# Fitting a minibinder to a core-binding domain protein

The target is a core-binding (CB) domain-containing protein from an Actinomycetota bacterium, possibly just one domain of it. Its site is mostly helical, with small and nonpolar residues bordered by several arginines and a lysine.

Target sequence: MAPAPWDPENPLEFEATHPYVRTFWTAYVGPSAVADYLRLVRAAEKDSAIKRPRSLASLARHQLARVTKQGLEVRMTVPPLSVAQVMRLTPSVRRMHAAWRIQHPR

Starting minibinder, 87 residues: MKKKDADEFISTILEEVEEDIDDADDDDIYDIADVIAFAFVNKGIDEKKLKELWEKFLYIFKDNGVDLEKAEKLFKKIIKEIKKKSQ

Here is the predicted structure of the unmutated complex.
């Protein structure tokens, strides 16, 4: 599959490799999905093809990738977890997230 | 971070792996280990802490039918990557 970049152009979003993504999105979608996501981002940056990721359905469900009539697109930046997504984290991880937000206002 | 919160974070991350590890090839295991190691280092979790919990997670993986050879390979690579990323 040859993913194309999907860039929302939102300055409030994180680069794909940002520590926030690696910590909190990993806790939310799991490390396999994040590993596959980062492979797709790298492939889009290099304009190259990789084999179909095992977690593609999960990435599409969480809107980190999408399949259109033109092909596969991968999100180049990642939004912060929504309130609803944070509420699905365990209590300890929610506290870690709240502490992160306090240390990084805006 | 409190010890209890670190244990729960480790549990959250490692439990998400168990569904996917049996279909992973060696390249998948390496990339998954790298993601996990970054997440742990970002939260100040070192290899000593992970080794304390390893036997518990190996038992959980075995009880859930996970391929133990792959689980052990994953664990060893996570430890290696944490050591590399920690200073």
């Amino acid at each position: 599959m040859a993913p194309a970049p999907w860039d929302p152009e939102n300055p409030l979003e994180f680069e794909a490799t940002h520590p926030y993504v690696r910590t909190f999105w990993t806790a939310y979608v799991g490390p396999s999905a994040v590993a596959d996501y980062l492979r797709l981002v790298r492939a889009a940056e290099k304009d190259s093809a990789i084999k179909r990721p095992r977690s593609l359905a999960s990435l599409a469900r969480h809107q980190l990738a999408r399949v259109t009539k033109q092909g596969l697109e991968v999100r180049m930046t990642v939004p912060p977890l929504s309130v609803a997504q944070v509420m699905r984290l365990t209590p300890s991880v929610r506290r870690m997230h709240a502490a992160w937000r306090i240390q990084h206002p805006r | 971070m409190k010890k209890k919160d670190a244990d729960e974070f480790i549990s959250t991350i490692l439990e998400e792996v168990e569904e996917d590890i049996d279909d992973a090839d060696d390249d998948d295991i390496y990339d998954i280990a790298d993601v996990i190691a970054f997440a742990f280092v970002n939260k100040g979790i070192d290899e000593k802490k992970l080794k304390e919990l390893w036997e518990k997670f190996l038992y959980i993986f075995k009880d859930n039918g996970v391929d133990l050879e792959k689980a052990e390979k994953l664990f060893k690579k996570i430890i290696k990557e944490i050591k590399k990323k920690s200073q």

All structures and effects on binding here are computed by a model, and none is measured in a laboratory. Each candidate is built on and compared with the parent sequence, the best design so far.

## T12I/D20E/V35A

Our budget covers only improvements in binding. Does T12I/D20E/V35A qualify?

Prediction: It doesn't; expected binding falls sharply. In the parent sequence, binder Thr12 rests on target Ala27, Asp20 hydrogen-bonds to target Ser32 and Arg54, and Val35 nestles among target Thr26, Pro31, Val34 and Ala35. The candidate cannot be placed reliably. Alanine may underfill that hollow, though any of the edits could contribute.

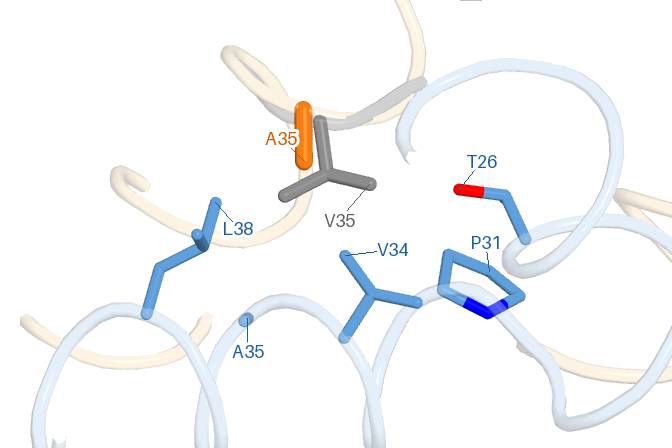
V35A overlaid on the parent pose near target Thr26, Pro31, Val34 and Ala35, with the old side chain gray, the new one orange and target residues blue. Only one of the repeated predictions is pictured each time, with dashes for its possible hydrogen bonds; the discussion ignores those that don't recur across predictions.

## D23F/D34N/A39G

What does D23F/D34N/A39G do to affinity for the target?

Prediction: It lowers modelled affinity greatly. Binder Phe23 gains packing and a backbone hydrogen bond with target Arg54, but Asn34 loses a faint contact with target Arg22, and binder Thr12 and Asn42 lose contacts too. Glycine at 39 may loosen the binder's second helix.

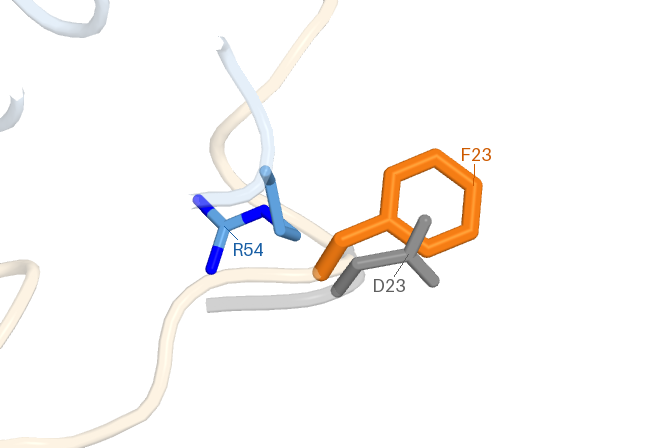
D23F beside target Arg54.

## E8D/D28E/K77E

Does E8D/D28E/K77E improve binding, or is it a liability?

Prediction: It improves computed binding. The shorter binder Asp8 moves its hydrogen bond from target Ser92 to Thr90. The longer Glu28 trades a salt bridge with target Arg39 for one with Lys51, keeping Arg54. Binder position 77 makes no lasting contact. The acids' new reach may suit the site, but no edit is tested alone. All three carry forward.

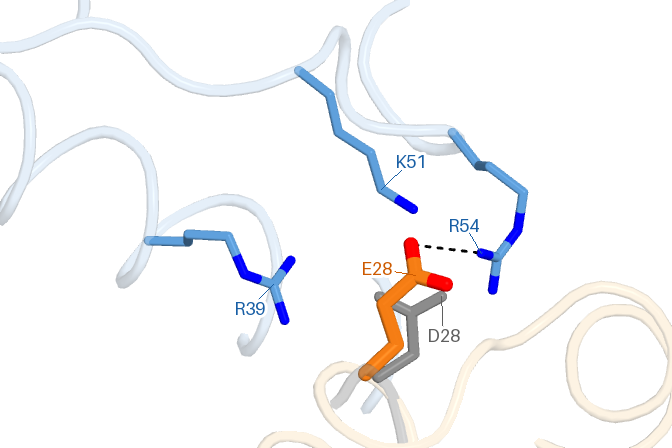
D28E among target Arg39, Lys51 and Arg54.

## K4T/F9S/A39D

If we pay only for gains, does K4T/F9S/A39D make the cut?

Prediction: No; predicted binding drops steeply. Binder Phe9 lies against target Thr23 and Met96, and serine gives up both contacts. Binder Asp39 brings a charge near target Thr23, while Thr4 loses only a glancing contact. Losing the ring's nonpolar cover is a plausible cause.

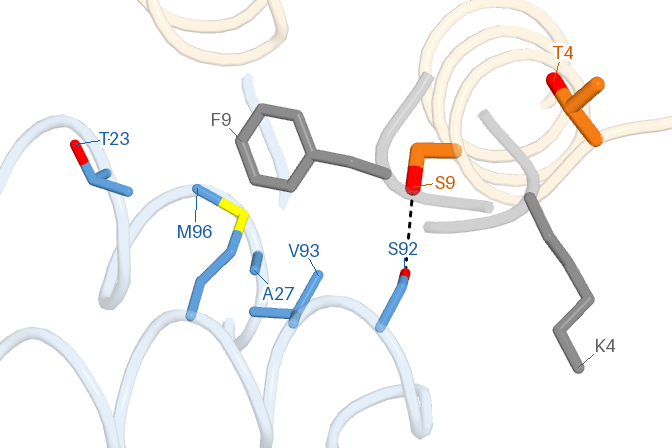
F9S and K4T with target Thr23, Ser92 and Met96.

## E16F/F38S/K49R

Tell me, what does E16F/F38S/K49R do to affinity?

Prediction: It raises expected affinity. Binder Glu16 meets only target Gly30, whereas Phe16 spreads over Val29, Gly30 and Pro31. Glycine leaves the backbone exposed, which probably suits a flat ring. Binder Ser38 keeps target Arg22 but releases Pro19, and Arg49 has no steady partner. Elsewhere, binder Phe9 gains target Val93, while Glu28 loses target Lys51. The edits enter the parent sequence together.

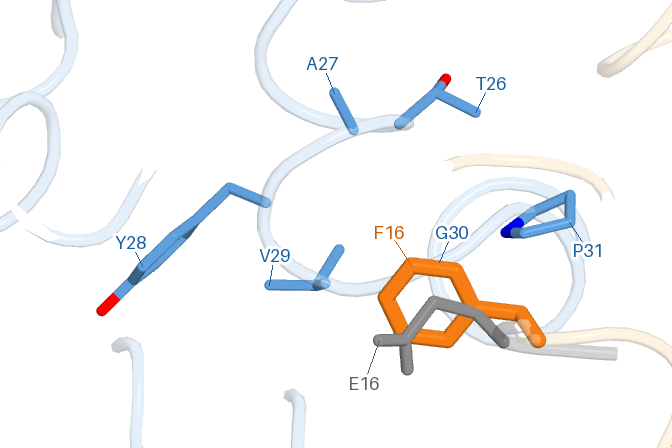
E16F against target Val29, Gly30 and Pro31.

## M1L/I13V/A39R

Is M1L/I13V/A39R an improvement or a liability?

Prediction: It's a severe liability for modelled binding, and no dependable pose emerges. Before the edits, binder Met1 touches target Met96, and Ile13 touches target Thr26 and Pro31. Valine may fall short there, or binder Arg39 may crowd and repel target Arg22.

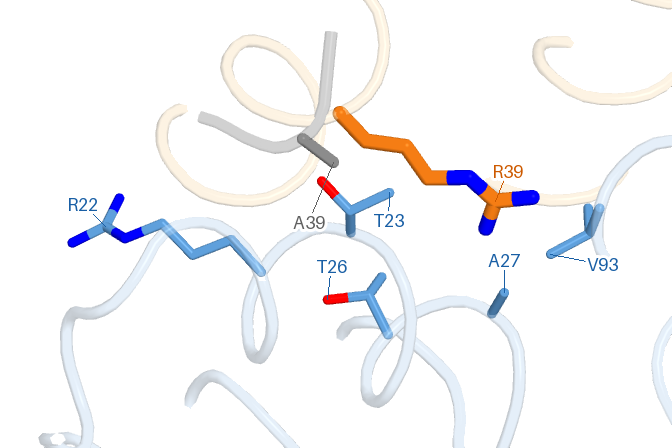
A39R near target Arg22, Thr23 and Thr26.

## F16H/I32M/D63K

With funds only for tighter binders, does F16H/I32M/D63K qualify?

Prediction: It doesn't; computed binding is about flat. Binder His16 keeps the ring's contacts and adds a hydrogen bond to the backbone of target Ala27. Binder Met32 meets target Pro31 and Ser32 as isoleucine does, and Lys63 has no regular partner. Preserved packing may explain the tie. The parent sequence stays.

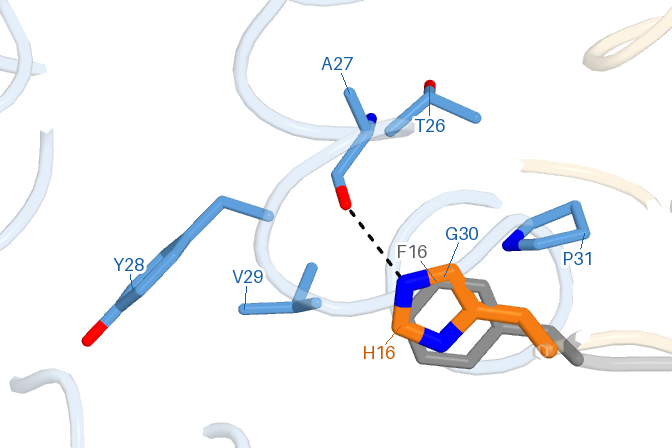
F16H with target Ala27, Val29, Gly30 and Pro31.

## D5Y/D23Q/A24E

How does affinity respond to D5Y/D23Q/A24E?

Prediction: It is expected to fall. Binder Tyr5 hydrogen-bonds to target Arg95 but forfeits aspartate's salt bridge there and its hydrogen bond to target Ser92. Binder Gln23 adds a backbone hydrogen bond with target Arg54, and Glu24 bonds to target Ser32. These additions apparently do not repay the losses.

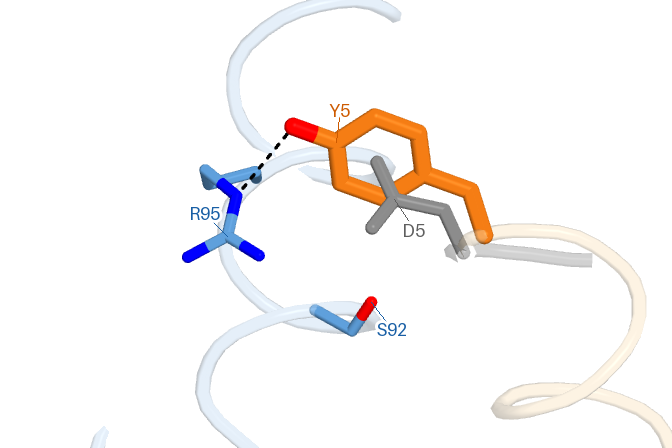
D5Y beside target Ser92 and Arg95.

## D20L/E28D/D31E

Does D20L/E28D/D31E help binding or hurt it?

Prediction: It hurts predicted binding badly, leaving the binder's placement uncertain. In the parent sequence, binder Asp20 and Glu28 engage target Arg54, and Asp31 pairs with target Arg39 and Arg42. Removing one charge and shifting two others probably spoils the match to this basic patch.

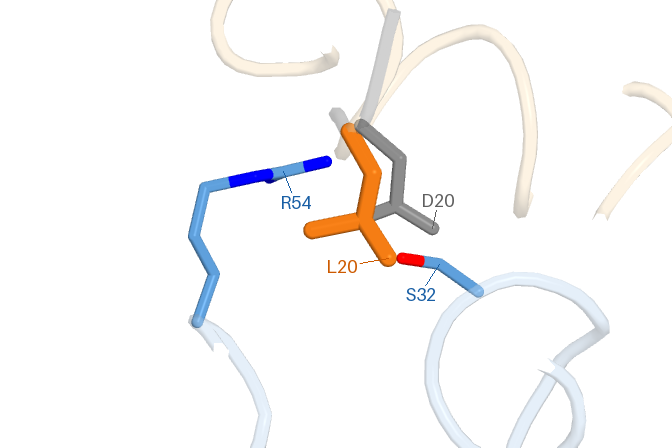
D20L overlaid on the parent pose near target Ser32 and Arg54.

## D23E/A24D/D31L

Does D23E/A24D/D31L earn a place in a budget reserved for gains?

Prediction: No; modelled binding plunges, with no trustworthy pose. The original binder Asp23 and Ala24 lie by target Arg54. Leucine at 31 cannot replace aspartate's salt bridges to target Arg39 and Arg42, and an extra acid at 24 seems no substitute.

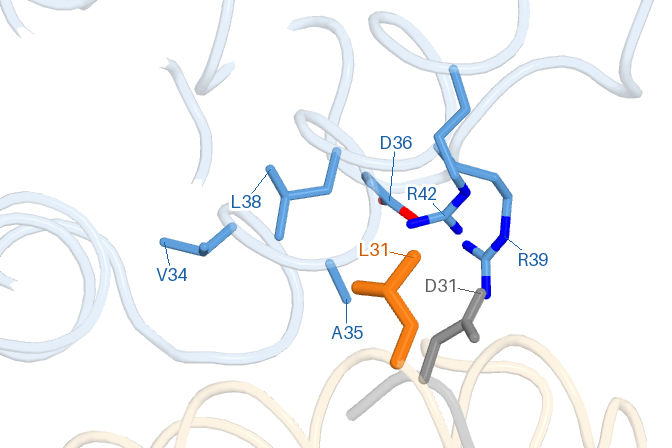
D31L overlaid on the parent pose near target Arg39 and Arg42.

## D8L/E28Y/S38Q

What happens to affinity with D8L/E28Y/S38Q?

Prediction: Computed affinity is much lower. Binder Leu8 loses target Thr90 and Ser92. Binder Tyr28 replaces a like-charge approach to target Asp36 with a hydrogen bond, but sacrifices the salt bridge to target Arg54. Binder Gln38 only grazes target Arg22 and Thr23. The binder shifts, perhaps because separate polar anchors go at once.

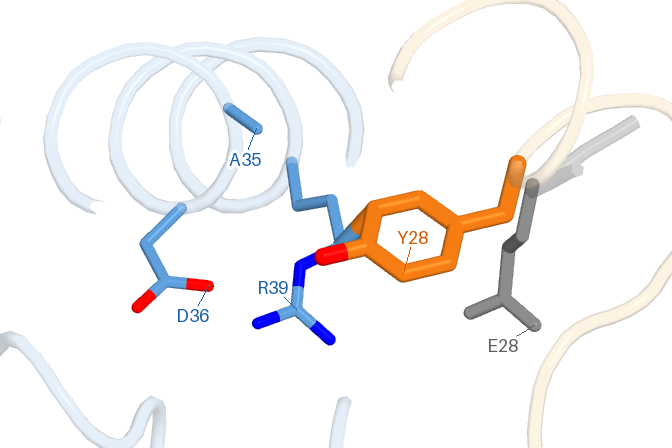
E28Y near target Asp36 and Arg39, with the old binder laid onto the new pose.

## D25Q/V35I/A39W

Is D25Q/V35I/A39W an asset or a liability?

Prediction: It's a major liability for expected binding, and no convincing complex forms. Glutamine removes the charge that pairs binder Asp25 with target Lys51. Binder Ile35 and Trp39 add bulk facing the target's helices and may hold the second helix away.

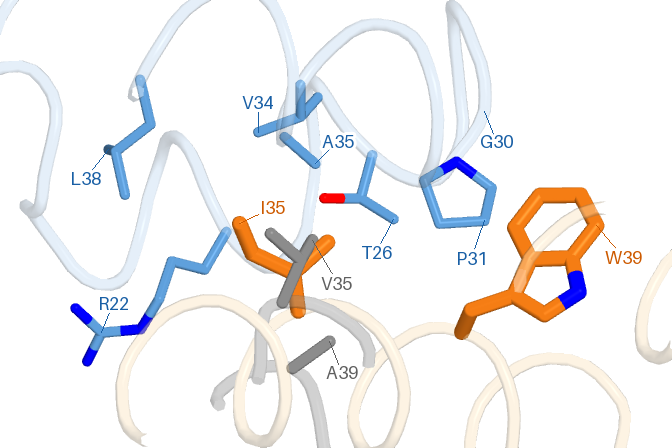
V35I and A39W with target Arg22, Thr26, Pro31 and Val34.

## D20S/D31Y/V35S

We can afford only stronger binders. Is D20S/D31Y/V35S one?

Prediction: It isn't; predicted binding is far weaker. In a shifted pose, binder Ser20 loses target Arg54, and Tyr31 exchanges its salt bridges for packing against target Arg22, Val34 and Leu38. Binder Ser35 bonds to the backbone of target Arg22 but leaves Pro31, Val34 and Ala35, a nonpolar patch that likely suits a hydroxyl poorly.

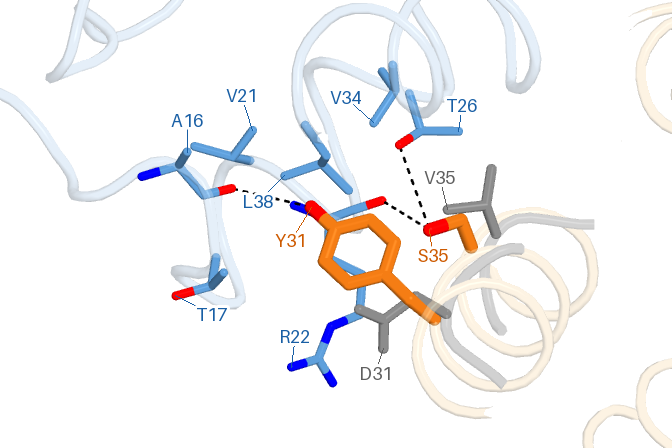
D31Y and V35S near target Arg22, Thr26, Val34 and Leu38, with the old binder laid onto the new pose.

## D5S/D8S/D20S

Where does D5S/D8S/D20S take affinity?

Prediction: Far down in the model, with no settled pose. The three binder aspartates reach target Ser92 and Arg95, Thr90 and Ser92, and Ser32 and Arg54, respectively. Serine can still hydrogen-bond, so charge or reach seems to matter somewhere in this group.

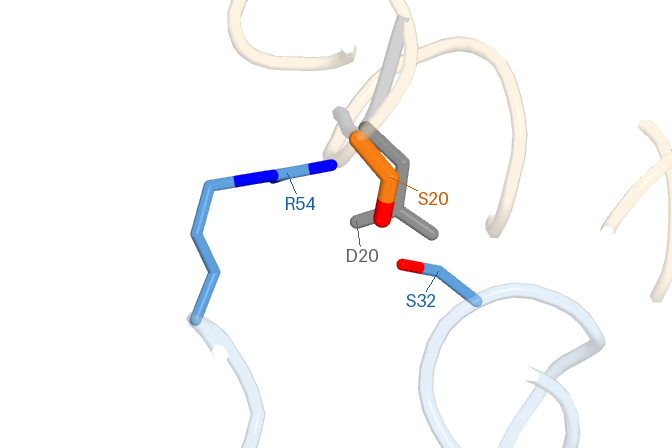
D20S overlaid on the parent pose beside target Ser32 and Arg54.

## F9V/V35I/K43N

Does F9V/V35I/K43N strengthen binding or weaken it?

Prediction: It weakens computed binding greatly. Binder Val9 keeps target Met96 but loses Thr23 and Val93. Binder Ile35 retains valine's partners and adds target Arg22, while Asn43 still bonds to target Thr23. As with F9S, the missing ring is a suspect, although the contacts cannot rule out crowding at 35.

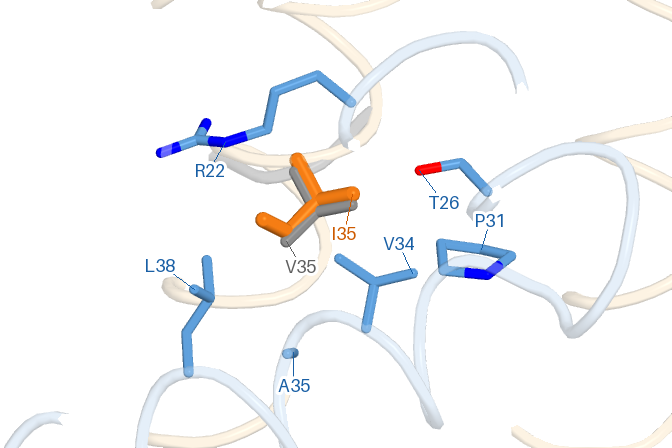
V35I among target Arg22, Thr26, Pro31, Val34 and Ala35.

## I13A/F16V/I36L

Would I13A/F16V/I36L qualify if only improvements get funded?

Prediction: No; expected binding declines steeply. Binder Ala13 loses target Thr26 and merely brushes Pro31, Val16 loses target Val29, and Leu36 keeps target Pro31. Thinner nonpolar cover around that proline is the likely cost.

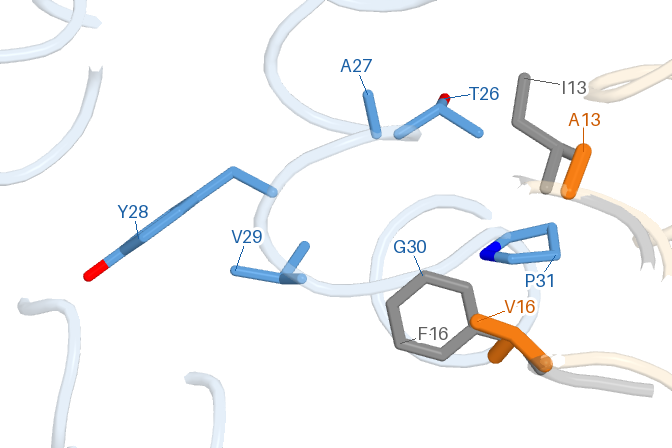
F16V and I13A with target Thr26, Val29, Gly30 and Pro31.

## M1Q/E28K/A39D

What effect does M1Q/E28K/A39D have on affinity?

Prediction: It lowers modelled affinity drastically, and the pose is unresolved. Binder Lys28 might suit target Asp36, but it puts a positive charge by target Lys51 and Arg54. Replacing binder Met1, which rests on target Met96, and charging binder position 39 may also contribute.

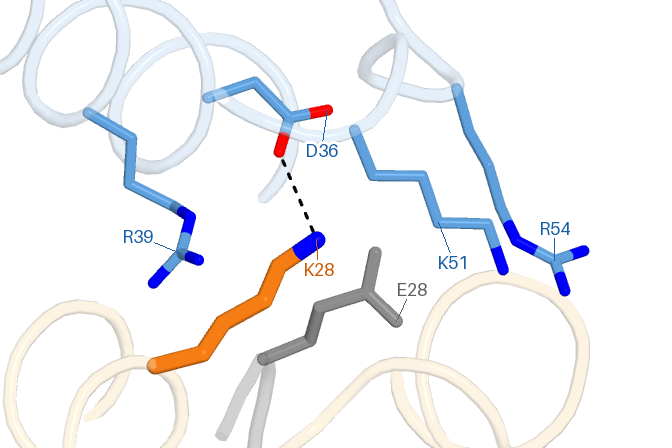
E28K near target Asp36, Arg39, Lys51 and Arg54.

## K4V/D20T/I32E

Does K4V/D20T/I32E improve binding, or is it a liability?

Prediction: It's a large liability for predicted binding. Binder Thr20 loses target Ser32 and the backbone hydrogen bond with Arg54, and Val4 has no stable contact. Binder Glu32 bonds to target Ser32 but sets a charge against Pro31, possibly a poor trade. The binder moves, and its Met1 and Asp5 release target Met96 and Ser92.

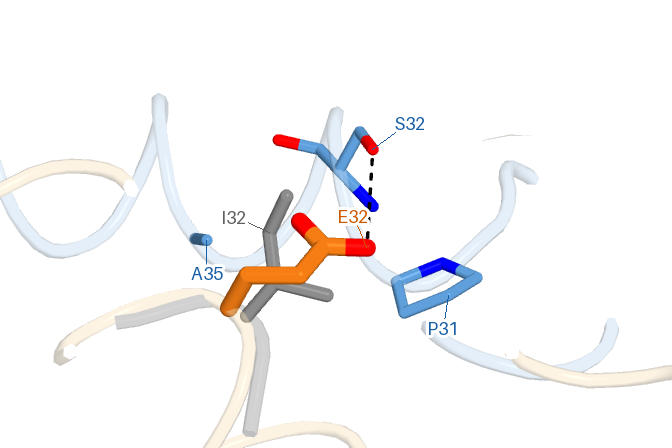
I32E near target Pro31, Ser32 and Ala35, with the old binder laid onto the new pose.

## What this target wants

The best design combines E8D/D28E/K77E with E16F/F38S/K49R. It is predicted to bind far better than the start, with a confidently modelled interface.

Final sequence: MKKKDADDFISTILEFVEEDIDDADDDEIYDIADVIASAFVNKGIDEKRLKELWEKFLYIFKDNGVDLEKAEKLFKEIIKEIKKKSQ

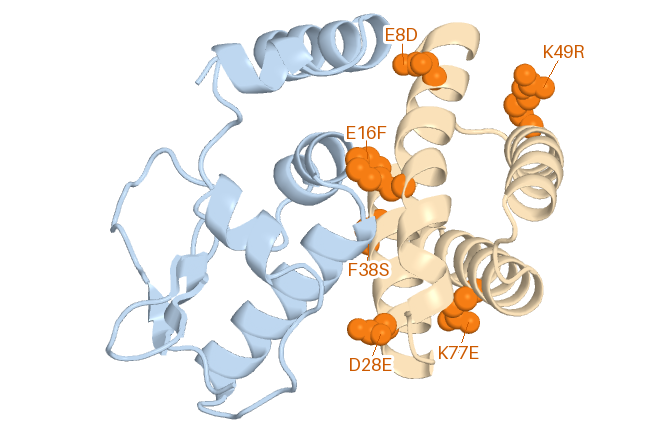
The final complex, with the target pale blue, the binder pale orange and side chains that differ from the start as orange spheres.

Because the edits come in groups, preferences at single positions are inferences. The predictions favor a nonpolar center, with binder Ile13, Ile32, Val35 and Ile36 around target Pro31, a ring at 16 over target Gly30, and Phe9 against target Thr23, Val93 and Met96. Histidine at 16 and methionine at 32 appear tolerated together.

Around that center they favor acids of suitable reach: binder Asp5 for target Arg95, Asp8 for target Thr90, Asp20 and Glu28 for target Arg54, Asp25 for target Lys51, and Asp31 for target Arg39 and Arg42. They disfavor candidates that strip those charges, shrink binder positions 9 or 13, put a charge at 32, or replace Val35 or the small Ala39, even when new contacts appear in exchange.